Reading a minibinder's interface with a Knr4/Smi1-like protein

The target is a Knr4/Smi1-like domain-containing protein, possibly just one domain of it. Its site combines aromatic residues (Trp103, Phe106, Phe119, Tyr152) with acidic ones (Glu59, Asp102, Glu123, Glu148), and an 85-residue minibinder meets it with its third and fourth helices. Every structure and outcome here is computed, and none is measured.

Target sequence: MIKYKLINSSQAIYEDNITEIEKLLNIKFPKDLQELYLAFNGGKIEGDKNVYISNSCAEYSIKTFMPIKYKRFTEDQLLEENTIYFINKKLVSNNYLIFSMDWGGFPFCYDLQNGSIYFANLEIEESDKRMELVANSLEEFINGMKTEEEAYN

Starting binder, our first working design: SLREVVEEVIAKFEELVSKMDLSEEEKEVVRELIEHVRSAKTDSSKNHRLYYGPRRARELAKEYGVTGVNPIVKAWKKALRKAGL

The predicted pose of the binder on its target:
């Protein structure tokens, strides 16, 4: 089970809002991601937990979980807007849903085929070579989040 | 500008590092970390590399045989904070 809350979330959404996104993106929204977003519509993990260290010891810095439907502020970006953008620009394949990003706008992607979490390193020109496995599930990704102090001491 | 932010972070980092007693291998990690961030070509890459300094420092430590890179990592994160990030 996911053991952390998101804070600074946008306006709450409901199951019919998830259905709207499924139609817009022509996907089935994953159950675990849906449960997260119905509980917390975007935000950041509580307790300043913003560093993830993968099993391959790669470190990731997480800026935000993007909300659905409701921007938190004028320049905010929505999950559906970013997913459409990255797929239409062929920056990632269409089996990914973009739900989070780092400070450079490099996305964390939910693999709709198997539920794994990937990171797209946009500095790599070849789109088929830029994907890095981060975590084997959303639960592992969120529950493994650390503060900078926890990660770097 | 973001180029100016990058240079400010680097300057703060250099000031912090100048107070440390570094091995020759640790000095190479510092030098290459700075070059990695300074050489970013786009604003997206500049922001990415600024926040991924710890990841780069650990990669370089492995390359240069440095076992105690955490003080360098902490100096980098402190430099970000001093520059307002």
């Amino acid at each position: 089970m996911i053991k952390y809350k998101l804070i600074n979330s946008s306006q709450a959404i409901y199951e019919d809002n998830i259905t709207e996104i499924e139609k817009l993106l022509n996907i089935k929204f994953p159950k675990d991601l849906q449960e997260l977003y119905l509980a917390f519509n975007g935000g950041k993990i509580e307790g300043d937990k913003n560093v993830y260290i993968s099993n391959s010891c790669a470190e990731y810095s997480i800026k935000t979980f993007m909300p659905i439907k409701y921007k938190r502020f004028t320049e905010d970006q929505l999950l559906e807007e970013n997913t459409i953008y990255f797929i239409n620009k062929k920056l990632v394949s269409n089996n990914y849903l973009i739900f989070s990003m780092d400070w450079g706008g490099f996305p964390f992607c939910y693999d709709l085929q198997n539920g794994s979490i990937y990171f797209a390193n946009l500095e790599i020109e070849e789109s088929d070579k830029r994907m890095e496995l981060v975590a084997n599930s959303l639960e592992e990704f969120i529950n493994g989040m650390k503060t900078e102090e926890e990660a770097y001491n | 500008s973001l180029r100016e932010v990058v240079e400010e972070v680097i300057a703060k980092f250099e000031e912090l590092v100048s107070k440390m007693d570094l091995s020759e291998e640790e000095k190479e990690v510092v030098r290459e970390l700075i070059e990695h961030v300074r050489s970013a070509k786009t604003d997206s890459s500049k922001n990415h590399r600024l926040y991924y300094g710890p990841r780069r420092a650990r990669e370089l430590a492995k390359e240069y045989g440095v076992t105690g890179v955490n003080p360098i990592v902490k100096a980098w994160k402190k430099a970000l904070r001093k520059a307002g990030l």

The binder's Asn70, in the fourth helix, hydrogen-bonds to the backbone of target Tyr152. Is there any binding benefit from N70L? Yes, a predicted benefit. Leucine gives up the bond and packs against Tyr152, suggesting that nonpolar contact with this aromatic residue repays the loss. N70L enters the working design.

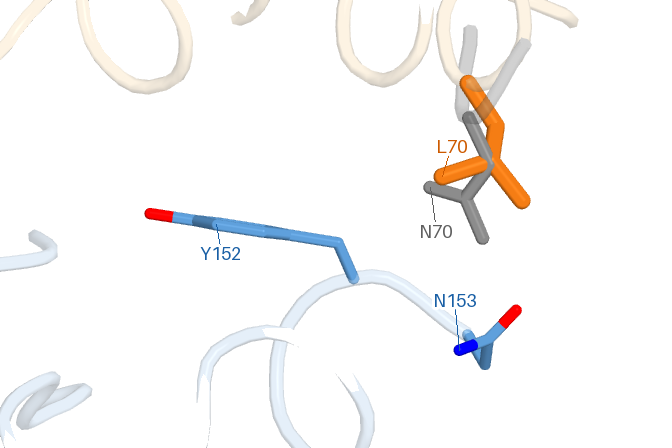
N70L beside target Tyr152 and Asn153, with the old side chain gray, the new one orange and target residues blue. Only one of the repeated predictions is pictured each time, with dashes for its possible hydrogen bonds; the text goes by what most predictions agree on, which may be fewer bonds.

In the third helix, binder Tyr51 rests against target Trp103. Does Y51K damage the interface? Yes, predicted binding suffers badly. Lysine still reaches Trp103, but a flexible, charged chain is probably a poor substitute for a broad ring. Tyr51 stays.

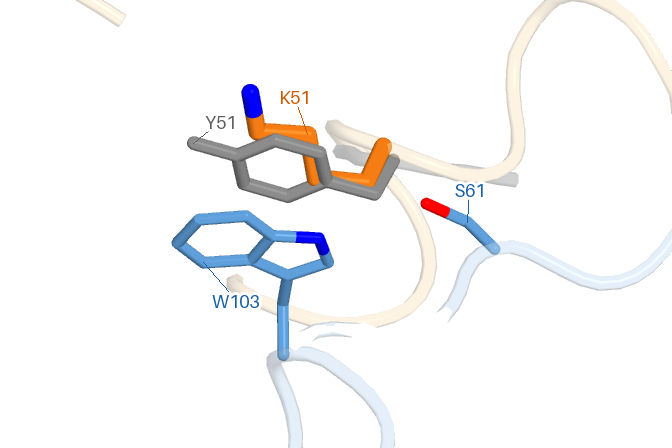
Y51K with target Ser61 and Trp103.

Binder Asn47 grazes target Trp103 and Gly104, while Tyr51 leans on Trp103 and Leu70 on Tyr152. Is N47I+Y51F+L70P a downgrade? Yes, a predicted downgrade. Ile47 now packs against both its neighbors and Phe51 retains Trp103, but Pro70 hardly reaches Tyr152. That weakened contact may matter, though no edit is isolated. None is kept.

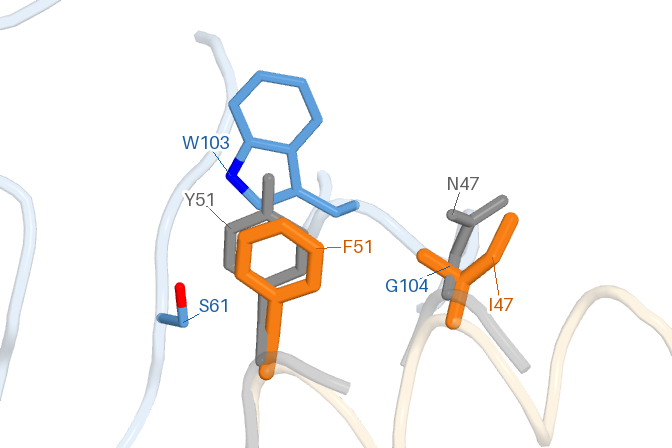
N47I and Y51F with target Ser61, Trp103 and Gly104.

Just after the lightly engaged Asn47, binder His48 hydrogen-bonds to target Asp102 and sits against Phe106 and Phe119. Binder Arg58 pairs with target Glu59. Does N47H+H48Y+R58P gain or lose affinity? It loses a great deal of predicted affinity, and the candidate cannot be placed reliably. Tyrosine may crowd the histidine's space, or proline may disrupt the third helix.

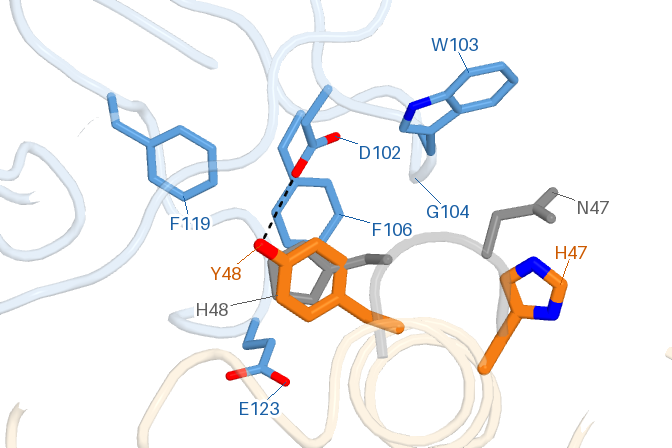
H48Y and N47H with target Asp102, Trp103, Gly104, Phe106 and Phe119.

Binder Ser44, in the third helix, hydrogen-bonds to the backbone of target Gly104. Does the S44I candidate bind more tightly? No, much less tightly in the prediction. Isoleucine packs against target Phe106, and binder Arg58 and Leu70 pick up target Ala151 and Asn153, respectively. However, the Gly104 bond disappears, as does the one from binder His48 to target Asp102. In this setting, those losses apparently outweigh the gains.

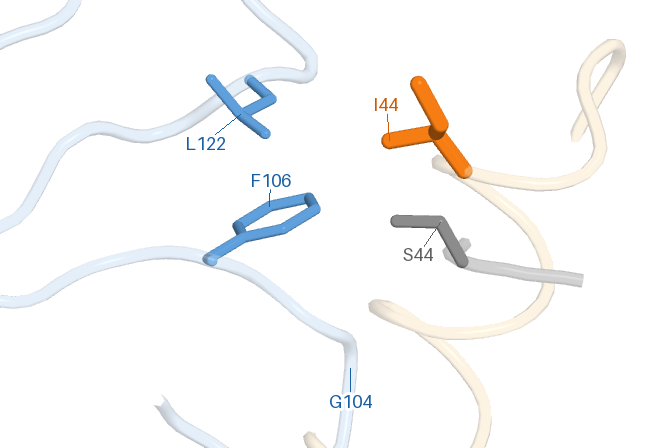
S44I with target Gly104, Phe106 and Leu122.

Binder Ser45 hydrogen-bonds to target Glu123, His48 holds Asp102 and the two phenylalanines, and Pro54 lies against Tyr152. Does S45I+H48R+P54K help or harm? It harms predicted binding severely, leaving no trustworthy arrangement to inspect. Isoleucine cannot make serine's bond, and arginine may be too long for histidine's place, but the blame cannot be divided.

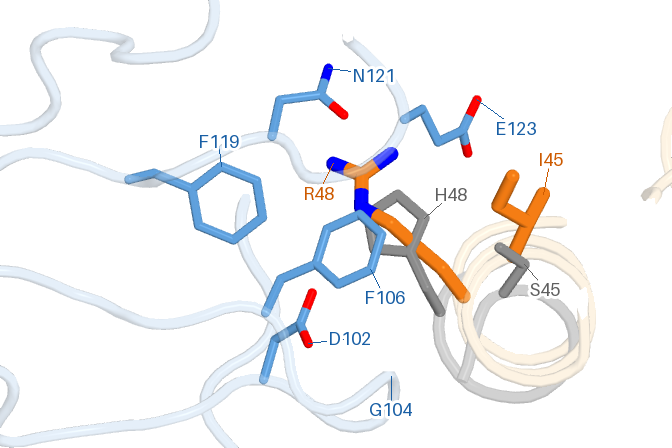
H48R and S45I with target Asp102, Phe106, Phe119 and Glu123.

Binder Tyr52 packs against target Tyr60, Ser61, Asp102 and Phe119, hydrogen-bonding to Asp102 and the Ser61 backbone. Binder Arg58 forms a salt bridge with target Glu59, and Leu80 has no lasting contact. Any benefit from Y52N+R58D+L80M? Yes, predicted binding improves. Asn52 only brushes the target, Asp58 puts a negative charge near Glu59, and Met80 remains unengaged. Binder Lys74 gains packing with target Asn153, but the contacts hardly explain the result. All three edits join the working design.

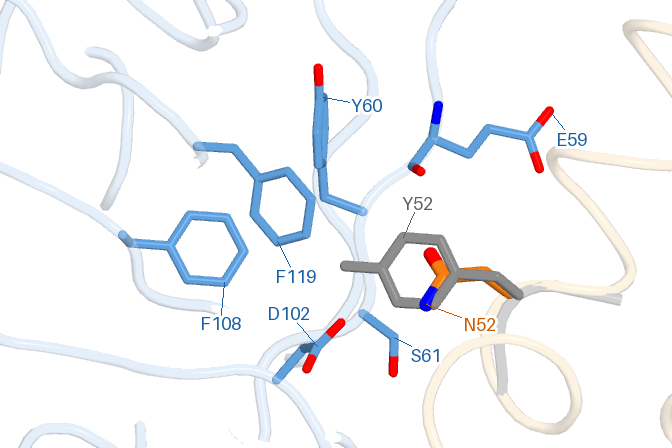
Y52N with target Glu59, Tyr60, Ser61, Asp102 and Phe119.

Binder Arg55, in the third helix, lies along target Glu59 and forms a salt bridge with Glu132. Does R55Y damage the interface? Yes, modelled binding suffers greatly. Tyrosine packs against target Val51, Glu59, Ser61 and Tyr152, yet the binder shifts, losing its contacts with Gly104's backbone and Phe119, and Lys74's packing on Asn153. This acidic neighborhood probably prefers a long, positive side chain.

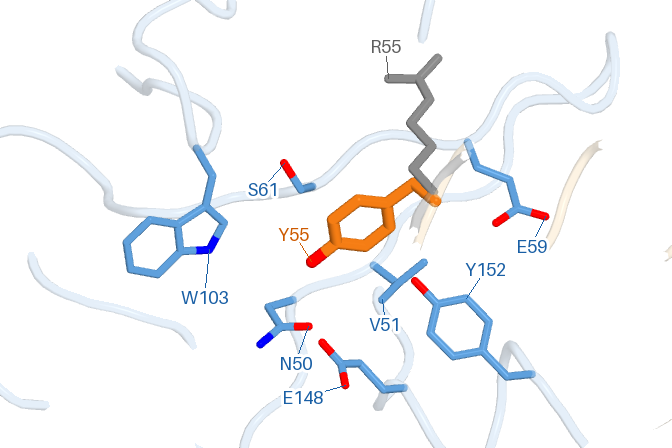
R55Y with target Val51, Glu59, Ser61 and Tyr152.

Binder Tyr51 touches target Trp103, Pro54 touches Tyr152, and Arg55 engages Glu59 and Glu132. Is Y51F+P54K+R55A a downgrade? Yes, a steep predicted downgrade. Phe51 keeps Trp103, and Lys54 keeps Tyr152 while pairing with Glu59, but Ala55 scarcely meets the target. Moving the positive charge one position along does not appear to replace arginine, although the other edits may also cost something.

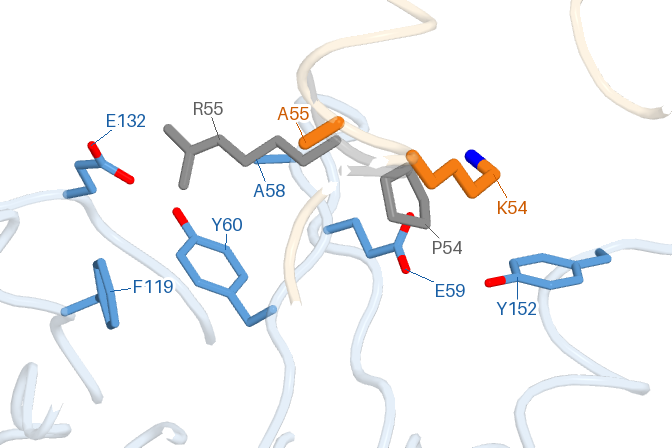
R55A and P54K with target Glu59, Glu132 and Tyr152.

Binder Asn47 skims target Trp103 and Gly104, Tyr51 covers Trp103, and Leu70 meets Tyr152. Does N47L+Y51L+L70T gain or lose affinity? Predicted affinity falls sharply, and no dependable binding position emerges. Shrinking the partners of both aromatic target residues is a plausible cause.

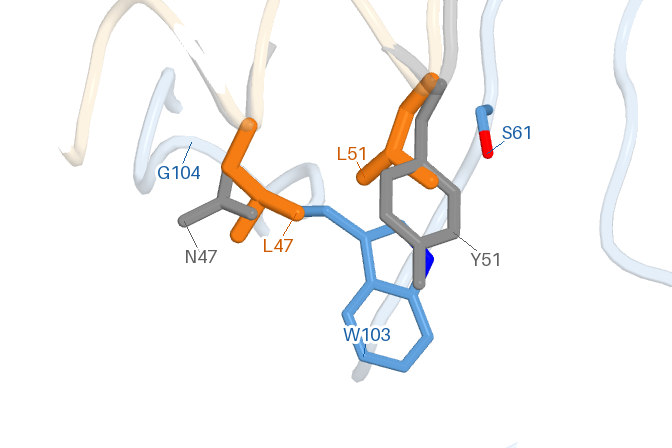
Y51L and N47L with target Ser61, Trp103 and Gly104.

Binder Arg55 engages target Glu59 and Glu132, Asp58 sits near the similarly charged Glu59, and Arg81 just reaches Glu148. Does R55S+D58R+R81E bind more tightly? No, it is expected to bind far less tightly. Ser55 touches Glu59 without bridging to Glu132, Arg58 lies against Tyr152 instead of recovering its salt bridge, and Glu81 has no stable partner. Binder Lys74 also loses its packing on Asn153. Removing Arg55 is again a suspect.

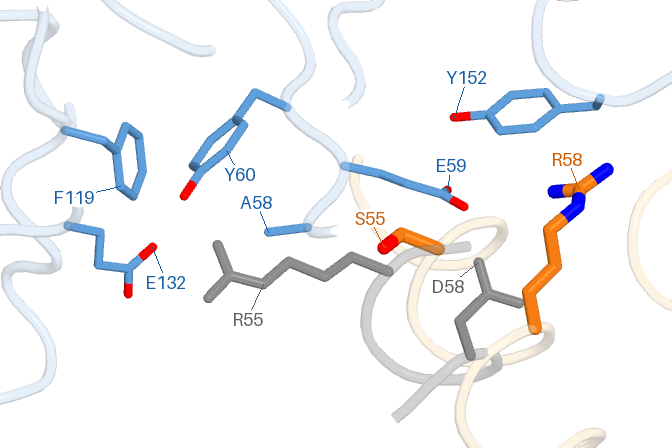
R55S and D58R with target Glu59, Glu132 and Tyr152.

Binder Asn47 and Asn52 touch the target lightly, near Trp103 and Ser61 respectively, while Lys74 hydrogen-bonds to and packs against Asn153. Does N47L+N52I+K74M help or harm? It does major harm to predicted binding. The binder docks differently, and none of the new side chains holds a contact. These polar residues may have helped set its orientation.

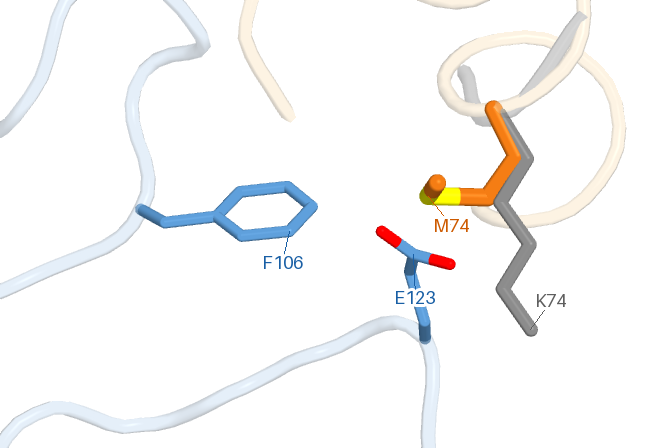
K74M with target Phe106 and Glu123.

Binder Ser44 bonds to target Gly104, Arg49 forms a salt bridge with Glu123, and Pro54 rests on Tyr152. Any benefit from S44G+R49K+P54V? None; it is a serious predicted liability, with the binder's placement left uncertain. Glycine may loosen the helix, and lysine keeps arginine's charge without its reach, but these are guesses.

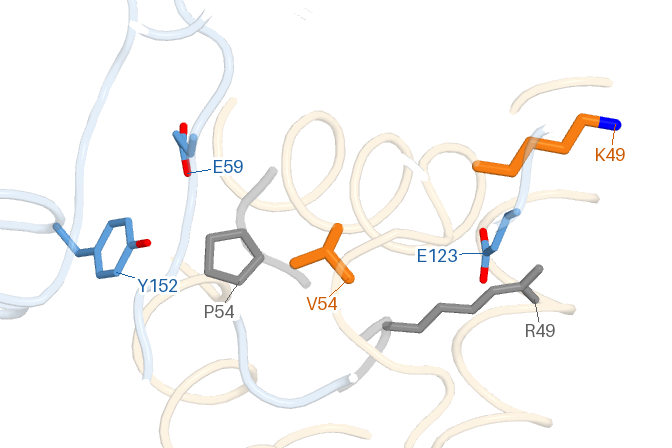
P54V and R49K with target Glu59, Glu123 and Tyr152.

Binder Asp58 sits close to target Glu59, acid beside acid. Does D58E damage the interface? Yes, predicted binding suffers heavily. Glutamate has the same neighbor, so the contacts offer no clear explanation. Its extra length may make the repulsion harder to escape.

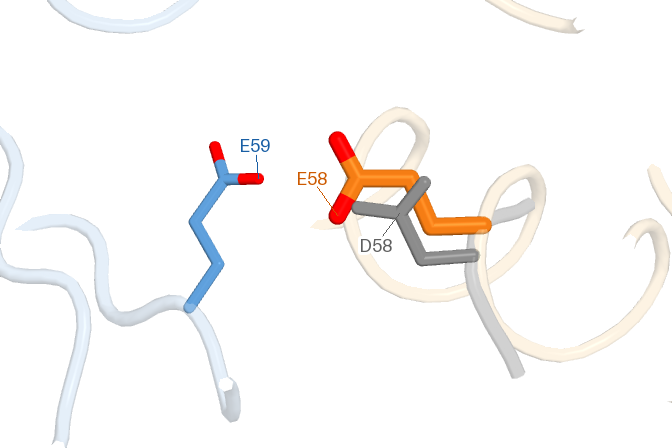
D58E with target Glu59.

Binder His48 bonds to target Asp102 and packs against Phe106 and Phe119. Is H48S a downgrade? Yes, a large one in the prediction. Serine preserves the Asp102 bond and the Phe106 contact but misses Phe119. The bond alone is evidently insufficient, and the ring's bulk probably matters too.

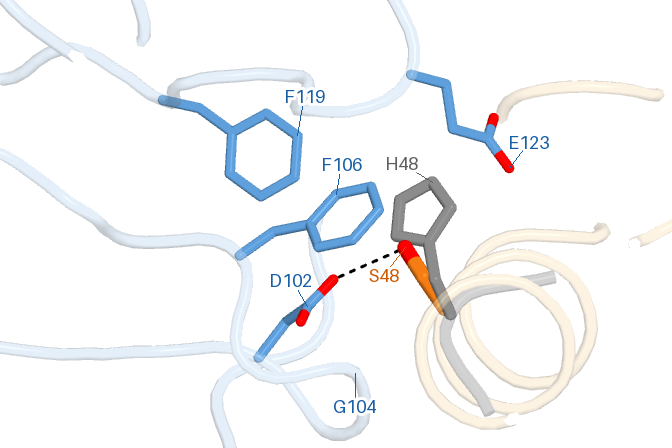
H48S with target Asp102, Phe106 and Phe119.

Binder Tyr51 lies on target Trp103, Lys62 grazes Ser56, and Lys74 holds Asn153. Does Y51V+K62L+K74S gain or lose affinity? It loses much of its computed affinity and has no convincing bound arrangement. Valine is probably too small to cover Trp103, though removing two positive charges beside an acidic target could also contribute.

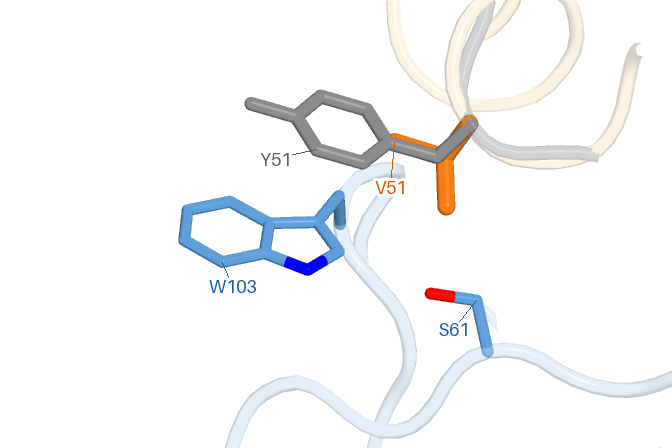
Y51V with target Ser61 and Trp103.

Binder Ser44 bonds to the backbone of target Gly104, Leu70 packs against Tyr152, and Lys74 holds Asn153. Does S44I+L70Q+K74R bind more tightly? Yes, more tightly in the prediction. Ile44 packs against Phe106, Gln70 brushes Glu148, Glu149 and Tyr152, and Arg74 has no settled partner. The binder shifts: its Asn52 now bonds to target Ser61, Ser45 packs on Glu123, and His48 trades Phe119 for Gly104, while Pro54 leaves Tyr152 and Arg55 leaves Glu132. Unlike with S44I alone, His48 keeps its bond to Asp102, which may help explain the reversal. All three edits are kept, with no single one earning the credit.

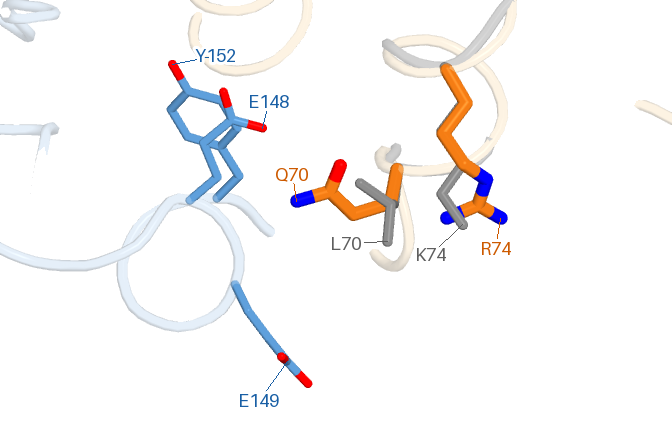
L70Q and K74R with target Glu148, Glu149 and Tyr152.

This candidate is the best overall, with a confidently modelled interface and far better predicted binding than the start. It carries S44I+Y52N+R58D+N70Q+K74R+L80M.

Final sequence: SLREVVEEVIAKFEELVSKMDLSEEEKEVVRELIEHVRSAKTDISKNHRLYNGPRRADELAKEYGVTGVQPIVRAWKKAMRKAGL

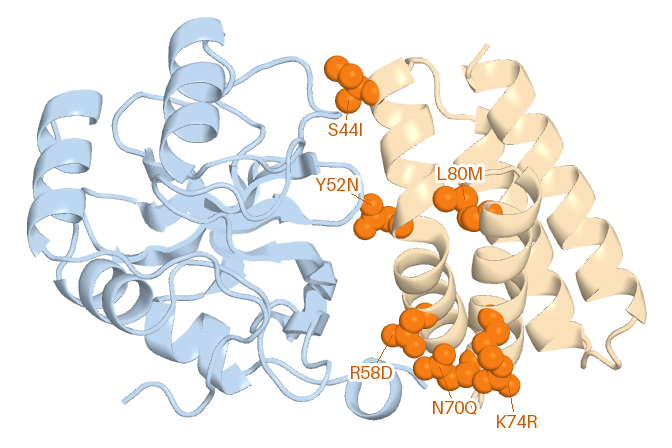
The final complex, with the target pale blue, the binder pale orange and side chains that differ from the start as orange spheres.

So what does this target want? The predictions favor a third helix with histidine at 48, bonding to target Asp102 and packing on Phe106, tyrosine at 51 against Trp103, and arginine at 55 along Glu59. Single edits support each choice. Binder Ser45 and Arg49 supply a hydrogen bond and a positive charge for target Glu123, though neither is tested alone, and a small polar Asn52 suffices for Ser61.

At the other end of the final interface, binder Lys62 pairs with target Glu59 and Lys77 with Glu148, while the backbone at binder positions 66, 68 and 69 hydrogen-bonds to target Asn153. Positions 44 and 70 depend on context: leucine at 70 helps on its own, but isoleucine at 44 is favored only alongside Gln70 and Arg74.

The predictions discourage shrinking His48, replacing the ring at 51, removing the positive charge at 55 and lengthening Asp58 to glutamate. They also warn against judging an edit by its new contacts alone, because extra packing can come at the expense of the binder's fit elsewhere.